# A minibinder against a Bacillales phage head-tail adapter protein

Target sequence: MMWRSVVGLIPVTIEKNEYKENVPVDGTPREVMCDVKSVGAREFYQAAAVGMKPEIIIAVRKVEYQDEPKLRYEGTVYHVVRTYSKNGEVLELTCSRFPMGG

Starting binder sequence: NLSPRERRNYKALLRVTKRLAAELRREARRKGDRRRYRAYRRAKALLVEFKAAIRREEKERLDALVDVIYPLLFP

Here is the predicted structure of the unmutated complex.
């Protein structure tokens, strides 16, 4: 595992617009160190079974992650569609440009 | 030489490691933790080298420095 990349974790809050409707609002990306991995065949097939199209896996330290639903990596915004605790210190974030179907 | 993508990546790593080092310093002060304070001091010194390696576009040196700095920030 090589911690040589950076990802911006994007917090999202729910706020009311002028019509009293709840809307999602993206916060400022918070940069953290990460390792970027390709999606393996097993993970791809498991995700496809539930209608997801994962594109990358981003490993971050658990202490750096605050359940952000989105992230920016190399200019592209991704949705975190699954998290996996690899061990007590590292989370693998499965990411897709598309939110979970819906 | 560093490509524009690589330069952006190493500059982002510099920003993140500086922030983490500052957090480590604050935590060390709050807890009176000499081990964390020594790790902060070493990381700070290596960050001087990291900034210089960015200016000199020394890719192999930058990667080696990140690998040494990373564990200091997560004691």
């Amino acid at each position: 595992m090589m911690w040589r990349s950076v990802v911006g974790l994007i917090p999202v809050t729910i706020e009311k617009n002028e019509y009293k409707e709840n809307v999602p609002v993206d916060g400022t990306p918070r940069e953290v160190m990460c390792d970027v991995k390709s999606v393996g065949a097993r993970e791809f097939y498991q995700a496809a079974a539930v209608g997801m199209k994962p594109e990358i896996i981003i490993a971050v330290r658990k202490v750096e992650y605050q359940d952000e639903p989105k992230l920016r990596y190399e200019g592209t915004v991704y949705h975190v569609v699954r998290t996996y605790s690899k061990n007590g210190e590292v989370l693998e974030l499965t990411c897709s440009r598309f939110p979970m179907g819906g | 030489n560093l490509s524009p993508r690589e330069r952006r990546n190493y500059k982002a790593l510099l920003r993140v490691t500086k922030r983490l080092a500052a957090e480590l310093r604050r935590e060390a002060r709050r807890k009176g933790d000499r081990r964390r304070y020594r790790a902060y001091r070493r990381a700070k010194a290596l960050l001087v080298e990291f900034k210089a390696a960015i200016r000199r576009e020394e890719k192999e040196r930058l990667d080696a420095l990140v690998d040494v700095i990373y564990p200091l920030l997560f004691p």

All structures and outcomes described here came from computational predictions, and none was measured in an experiment.

## The middle of helix 1

The first mutant carried A12M in the binder's helix 1, where Ala12 rested against target Val6. The mutation was predicted to destabilize the complex. Methionine still touched Val6 but found no additional partner, which suggested that the site suited a small side chain.

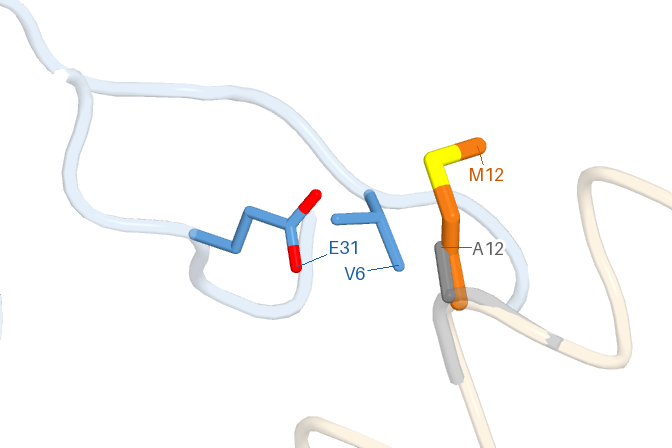
A12M is shown near target Val6 and Glu31, with the old side chain in gray, the new one in orange and target residues in blue. Dashes in these pictures mark polar contacts in a single prediction; the discussion ignores those that don't recur across predictions.

R19D replaced a helix 1 arginine that hydrogen-bonded to the backbone of target Glu31 and formed a salt bridge with target Glu64. The modelled interaction stayed about the same, and the parent sequence was kept. Asp19 had no lasting contact, and binder Val16 lost its packing against target Met33. These contacts apparently contributed little on balance.

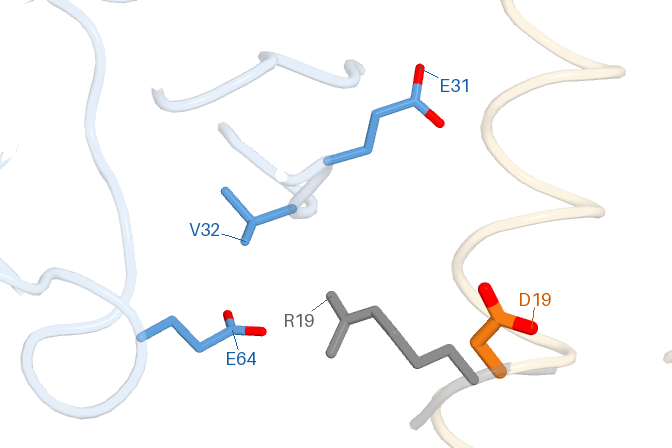
R19D is shown with target Glu31, Val32 and Glu64.

V16S altered a helix 1 valine that lay against target Val6, Glu31, Val32 and Met33. The calculation disfavored it. Serine only grazed those residues, probably because it was too small and polar to cover this largely hydrophobic patch.

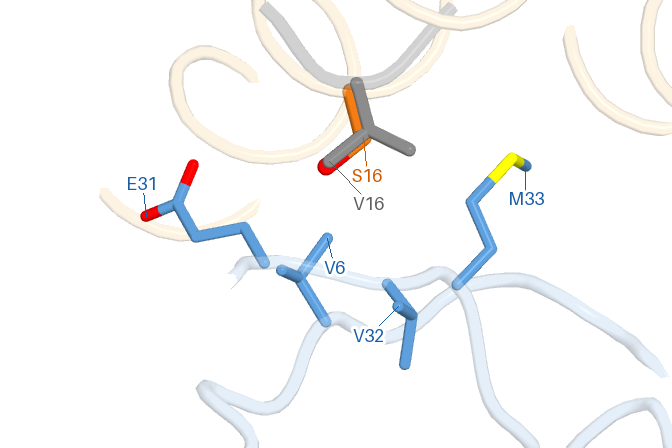
V16S is shown among target Val6, Glu31, Val32 and Met33.

R19A returned to the arginine that reached target Glu31 and Glu64. The predicted stability was essentially unchanged, so the parent sequence stayed. Like aspartate, alanine made no persistent contact, and binder Val16 again lost touch with target Met33. Two chemically different replacements thus implied that Arg19 was dispensable, perhaps because exposed polar contacts compete with water.

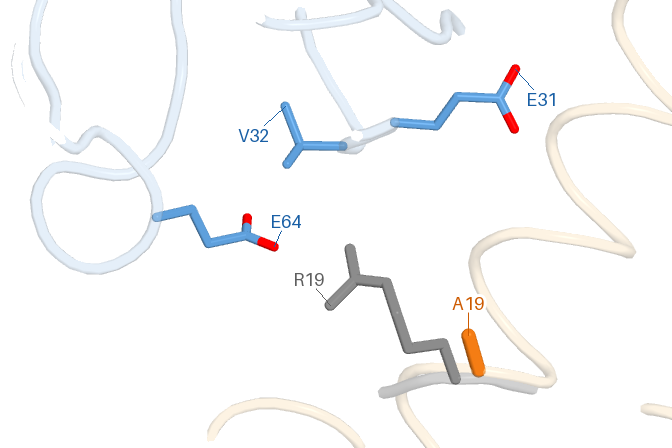
R19A is shown beside target Glu31, Val32 and Glu64.

## Helices 1 and 3 and the terminal loop

R15L+Y70W changed both helices. Binder Arg15 had formed a salt bridge with target Glu31, while Tyr70 in helix 3 had hydrogen-bonded to target Trp3 and Arg61 and packed against both and Met33. The modelled interaction became much weaker. The binder could not be placed reliably, so no new contacts could be read. The lost charge pair, the bulkier ring or both might have been responsible.

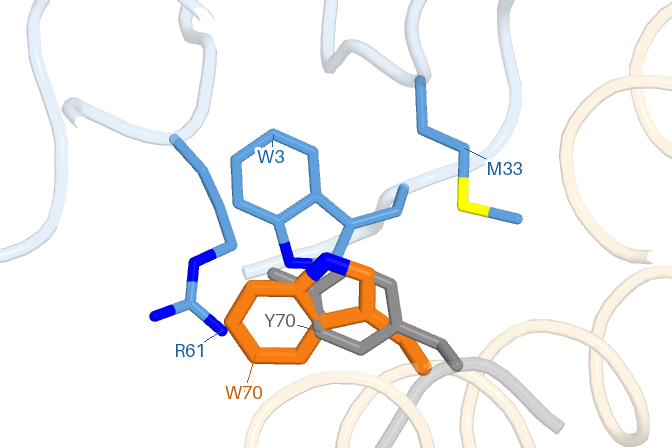
Y70W is shown with target Trp3, Met33 and Arg61.

In T17Q+A64M, the helix 1 threonine had touched target Met33, whereas the helix 3 alanine had no regular partner on the target. The pair was predicted to stabilize the complex, and this mutant became the parent sequence. Gln17 still lay against Met33, and Met64 remained out of steady contact. The contacts did not explain the gain, and neither mutation could be credited alone.

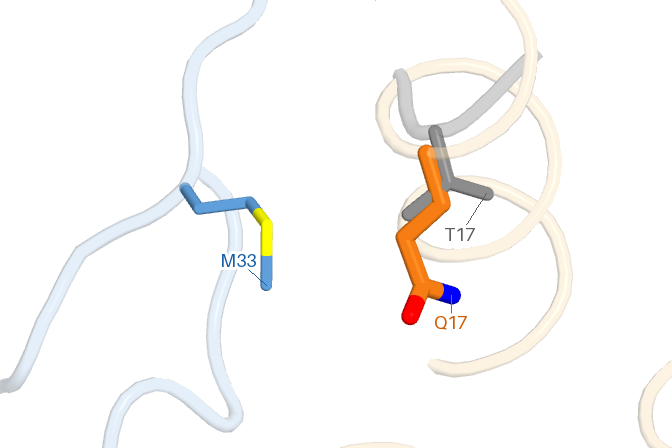
T17Q is shown next to target Met33.

Y70G+F74V replaced two aromatic residues. In the new parent sequence, Tyr70 hydrogen-bonded to target Trp3 and packed against Trp3 and Met33, while Phe74 in the terminal loop leaned on target Arg61. The combination was expected to hurt. Val74 touched target Met33 and Arg61, but Gly70 held no contact. Binder Leu13 also lost target Met33, and binder Asp63 lost its salt bridge to target Arg4. Removing the rings probably loosened the packing, and glycine may have made helix 3 less stable.

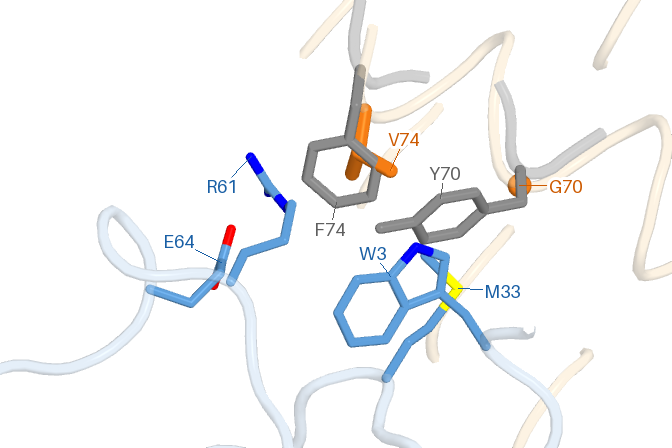
Y70G and F74V are shown with target Trp3, Met33, Arg61 and Glu64.

N9L+D67W involved two partners of target Arg4: Asn9 in helix 1 hydrogen-bonded to its backbone, and Asp67 in helix 3 paired with its charge. The calculation strongly disfavored this mutant and gave no dependable binding geometry. Leucine's side chain cannot hydrogen-bond and tryptophan carries no charge, so a loss of polar anchoring was plausible, although the two effects could not be separated.

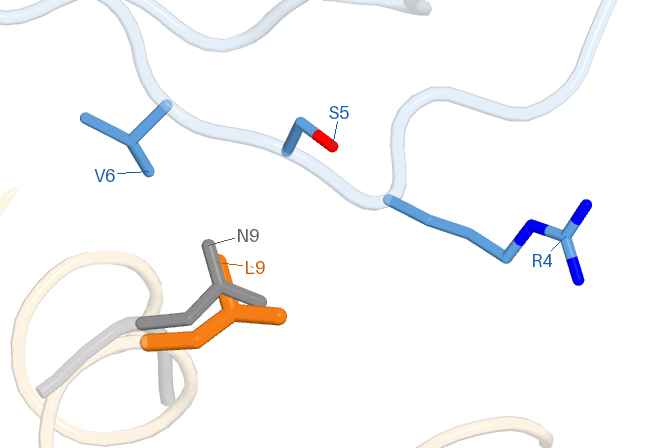
N9L is shown near target Arg4, Ser5 and Val6.

L20M+F74Y changed a helix 1 leucine that contacted target Met33 and the loop phenylalanine beside target Arg61. The modelled interaction grew stronger, and both mutations entered the parent sequence. Met20 stayed against Met33, while Tyr74 kept Arg61 and added packing and a hydrogen bond to target Glu64. Elsewhere, binder Val16 lost Met33 and binder Arg19 lost its salt bridge to Glu64, but binder Glu23 no longer sat close to that like charge. The new hydroxyl and the reduced repulsion may both have helped, though a contribution from Met20 could not be excluded.

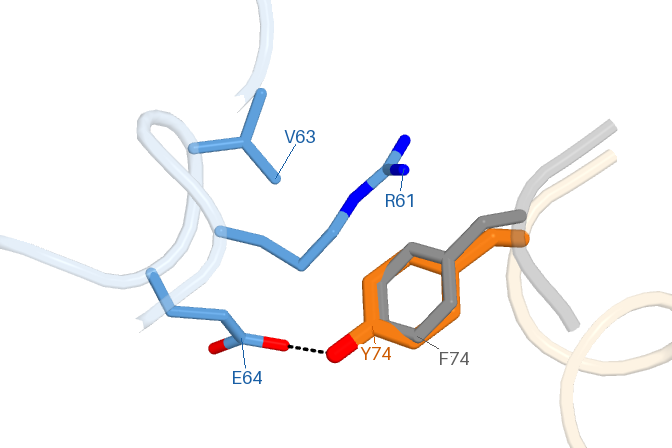
F74Y is shown with target Arg61, Val63 and Glu64.

## Polar positions in and around the interface

K11E reversed the charge of a helix 1 lysine with no consistent target contact. The calculation was indifferent to it, and it was not carried forward. Glu11 found no partner either, which probably explained the tolerance.

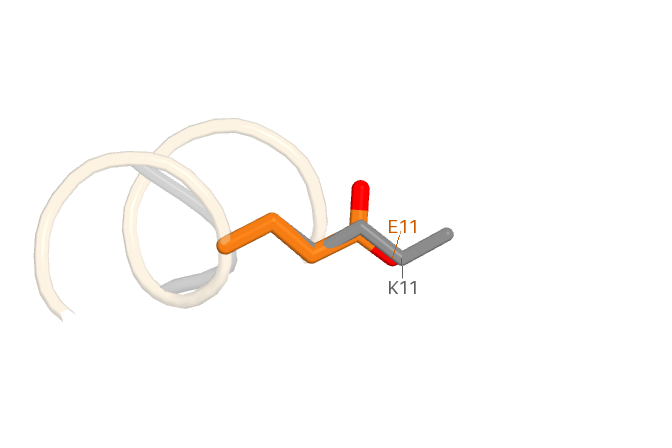
K11E is shown with no target residue near enough to draw.

R61V+Y74H replaced the binder's own Arg61, a helix 3 residue without a stable target contact, and the tyrosine that engaged target Arg61 and Glu64. The pair was predicted to destabilize the complex greatly. The binder's placement was too uncertain to assign contacts. The shorter histidine may have failed to reach Glu64, or valine, a poor helix former, may have disturbed helix 3.

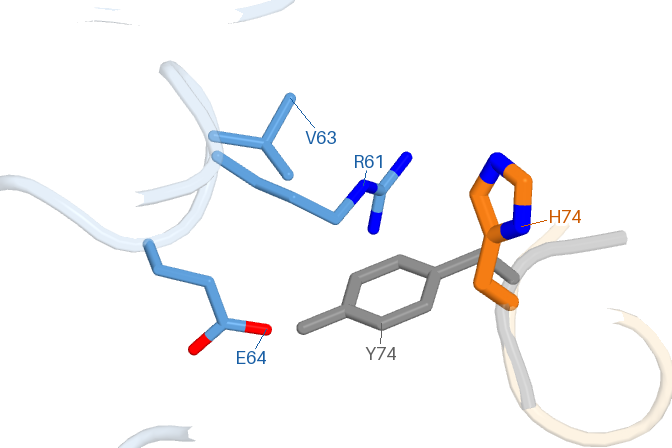
Y74H is shown beside target Arg61, Val63 and Glu64.

R5L+R15D changed two helix 1 arginines. Arg5 had packed against target Glu74 and formed a salt bridge with it, and Arg15 had paired with target Glu31. The mutations were expected to hurt severely, and no trustworthy bound arrangement emerged. A likely reason was that both charge pairs vanished while aspartate brought a negative charge toward Glu31.

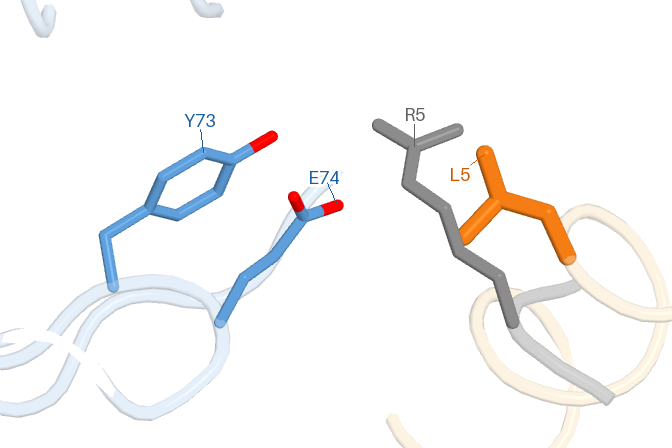
R5L is shown with target Tyr73 and Glu74.

N9H+Y74T altered the asparagine bonded to the backbone of target Arg4 and the tyrosine lying against target Arg61 and Glu64. The modelled interaction weakened sharply. His9 kept the backbone bond and touched target Ser5, while binder Leu13 and Val16 gained packing on target Ser5 and Met33, respectively. However, Thr74 retained only Arg61, binder Asp63 lost its salt bridge to target Arg4, and binder Tyr70 lost its hydrogen bond to target Trp3. The losses seemed to outweigh the added packing, though neither mutation was tested alone.

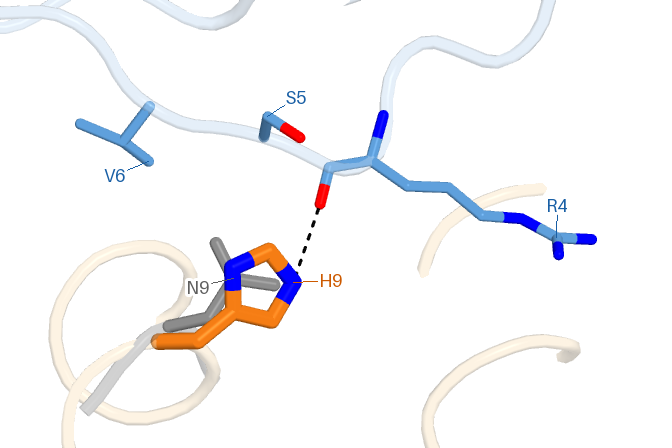
N9H is shown near target Arg4, Ser5 and Val6.

## Helix 3 and the target's arginines

Y70E replaced the tyrosine that hydrogen-bonded to target Trp3 and Arg61 and rested on Trp3 and Met33. The calculation favored this single mutation, and it joined the parent sequence. Glu70 preserved the packing and formed a salt bridge with target Arg61, while binder Tyr74 gained contact with target Met33. Glutamate probably suited the site because its methylene groups could lie on nonpolar surface while its carboxylate met the arginine.

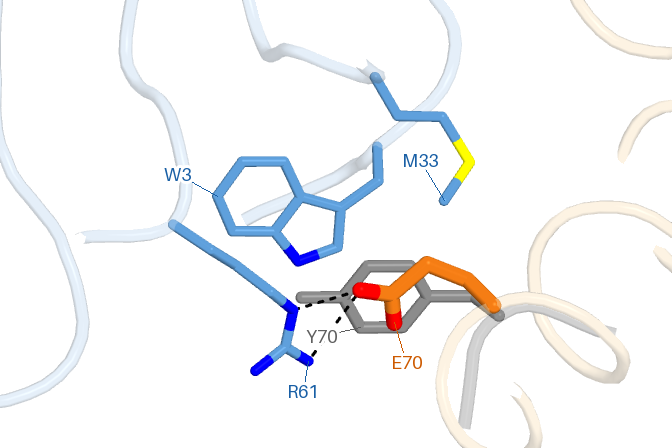
Y70E is shown with target Trp3, Met33 and Arg61.

V48I+D63E lengthened two side chains. Val48 in helix 2 had no sustained target contact, whereas Asp63 in helix 3 packed against target Arg4 and formed a salt bridge with it. The pair was predicted to destabilize the complex substantially. Ile48 gained no partner, and Glu63 still touched Arg4 but no longer made the salt bridge. The extra methylene may have misplaced the charge, although an effect of Ile48 on the binder's fold remained possible.

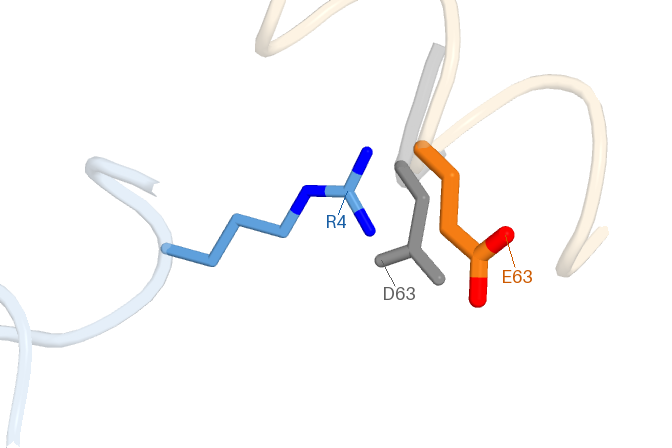
D63E is shown next to target Arg4.

L62I+E70Y changed a helix 3 leucine with no steady target partner and the glutamate that paired with target Arg61 and touched Trp3 and Met33. The modelled interaction got weaker. Ile62 made no lasting contact, and Tyr70 kept the packing but exchanged the salt bridge for hydrogen bonds to Trp3 and Arg61. Binder Tyr74 also lost its packing against target Val63 and Glu64. The result fitted the earlier preference for glutamate, though L62I might have contributed.

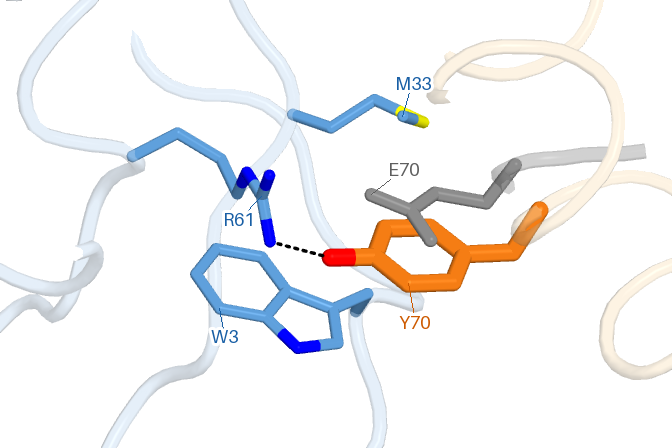
E70Y is shown beside target Trp3, Met33 and Arg61.

## The whole interface

The best design carried T17Q+L20M+A64M+Y70E+F74Y. The calculation favored it far above the starting binder, and its interface was predicted with confidence.

Final binder sequence: NLSPRERRNYKALLRVQKRMAAELRREARRKGDRRRYRAYRRAKALLVEFKAAIRREEKERLDMLVDVIEPLLYP

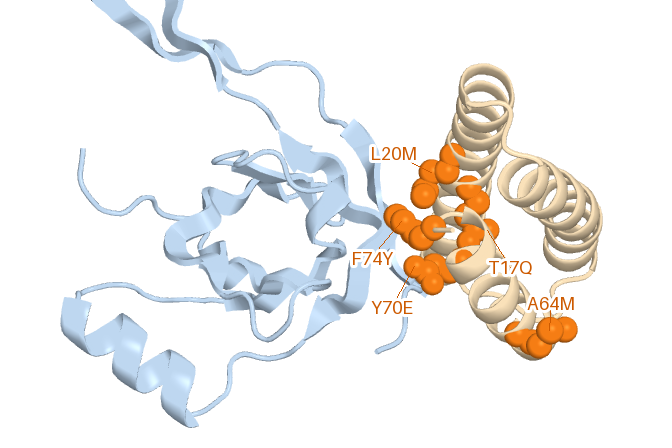
The final complex is shown with the target in pale blue, the binder in pale orange and side chains that differ from the start as orange spheres.

On helix 1, the predictions favored compact nonpolar residues against target Val6 and the strand from Glu31 to Met33. Binder Ala12 was preferred to methionine and Val16 to serine, with Leu13, Gln17 and Met20 covering target Met33. Binder positions 11 and 19 tolerated the replacements tried.

Around this patch, the predictions favored complementary polar groups. The clearest case was binder Glu70 opposite target Arg61. Evidence from double mutants also supported binder Tyr74 against target Glu64, binder Asn9, Asp63 and Asp67 around target Arg4, and binder Arg5 and Arg15 facing target Glu74 and Glu31, respectively. The changes to avoid, by these calculations, were added bulk at position 12, a small polar residue at 16, and combinations that shortened the side chain at 74 or disrupted those polar pairings, even when the charge was conserved.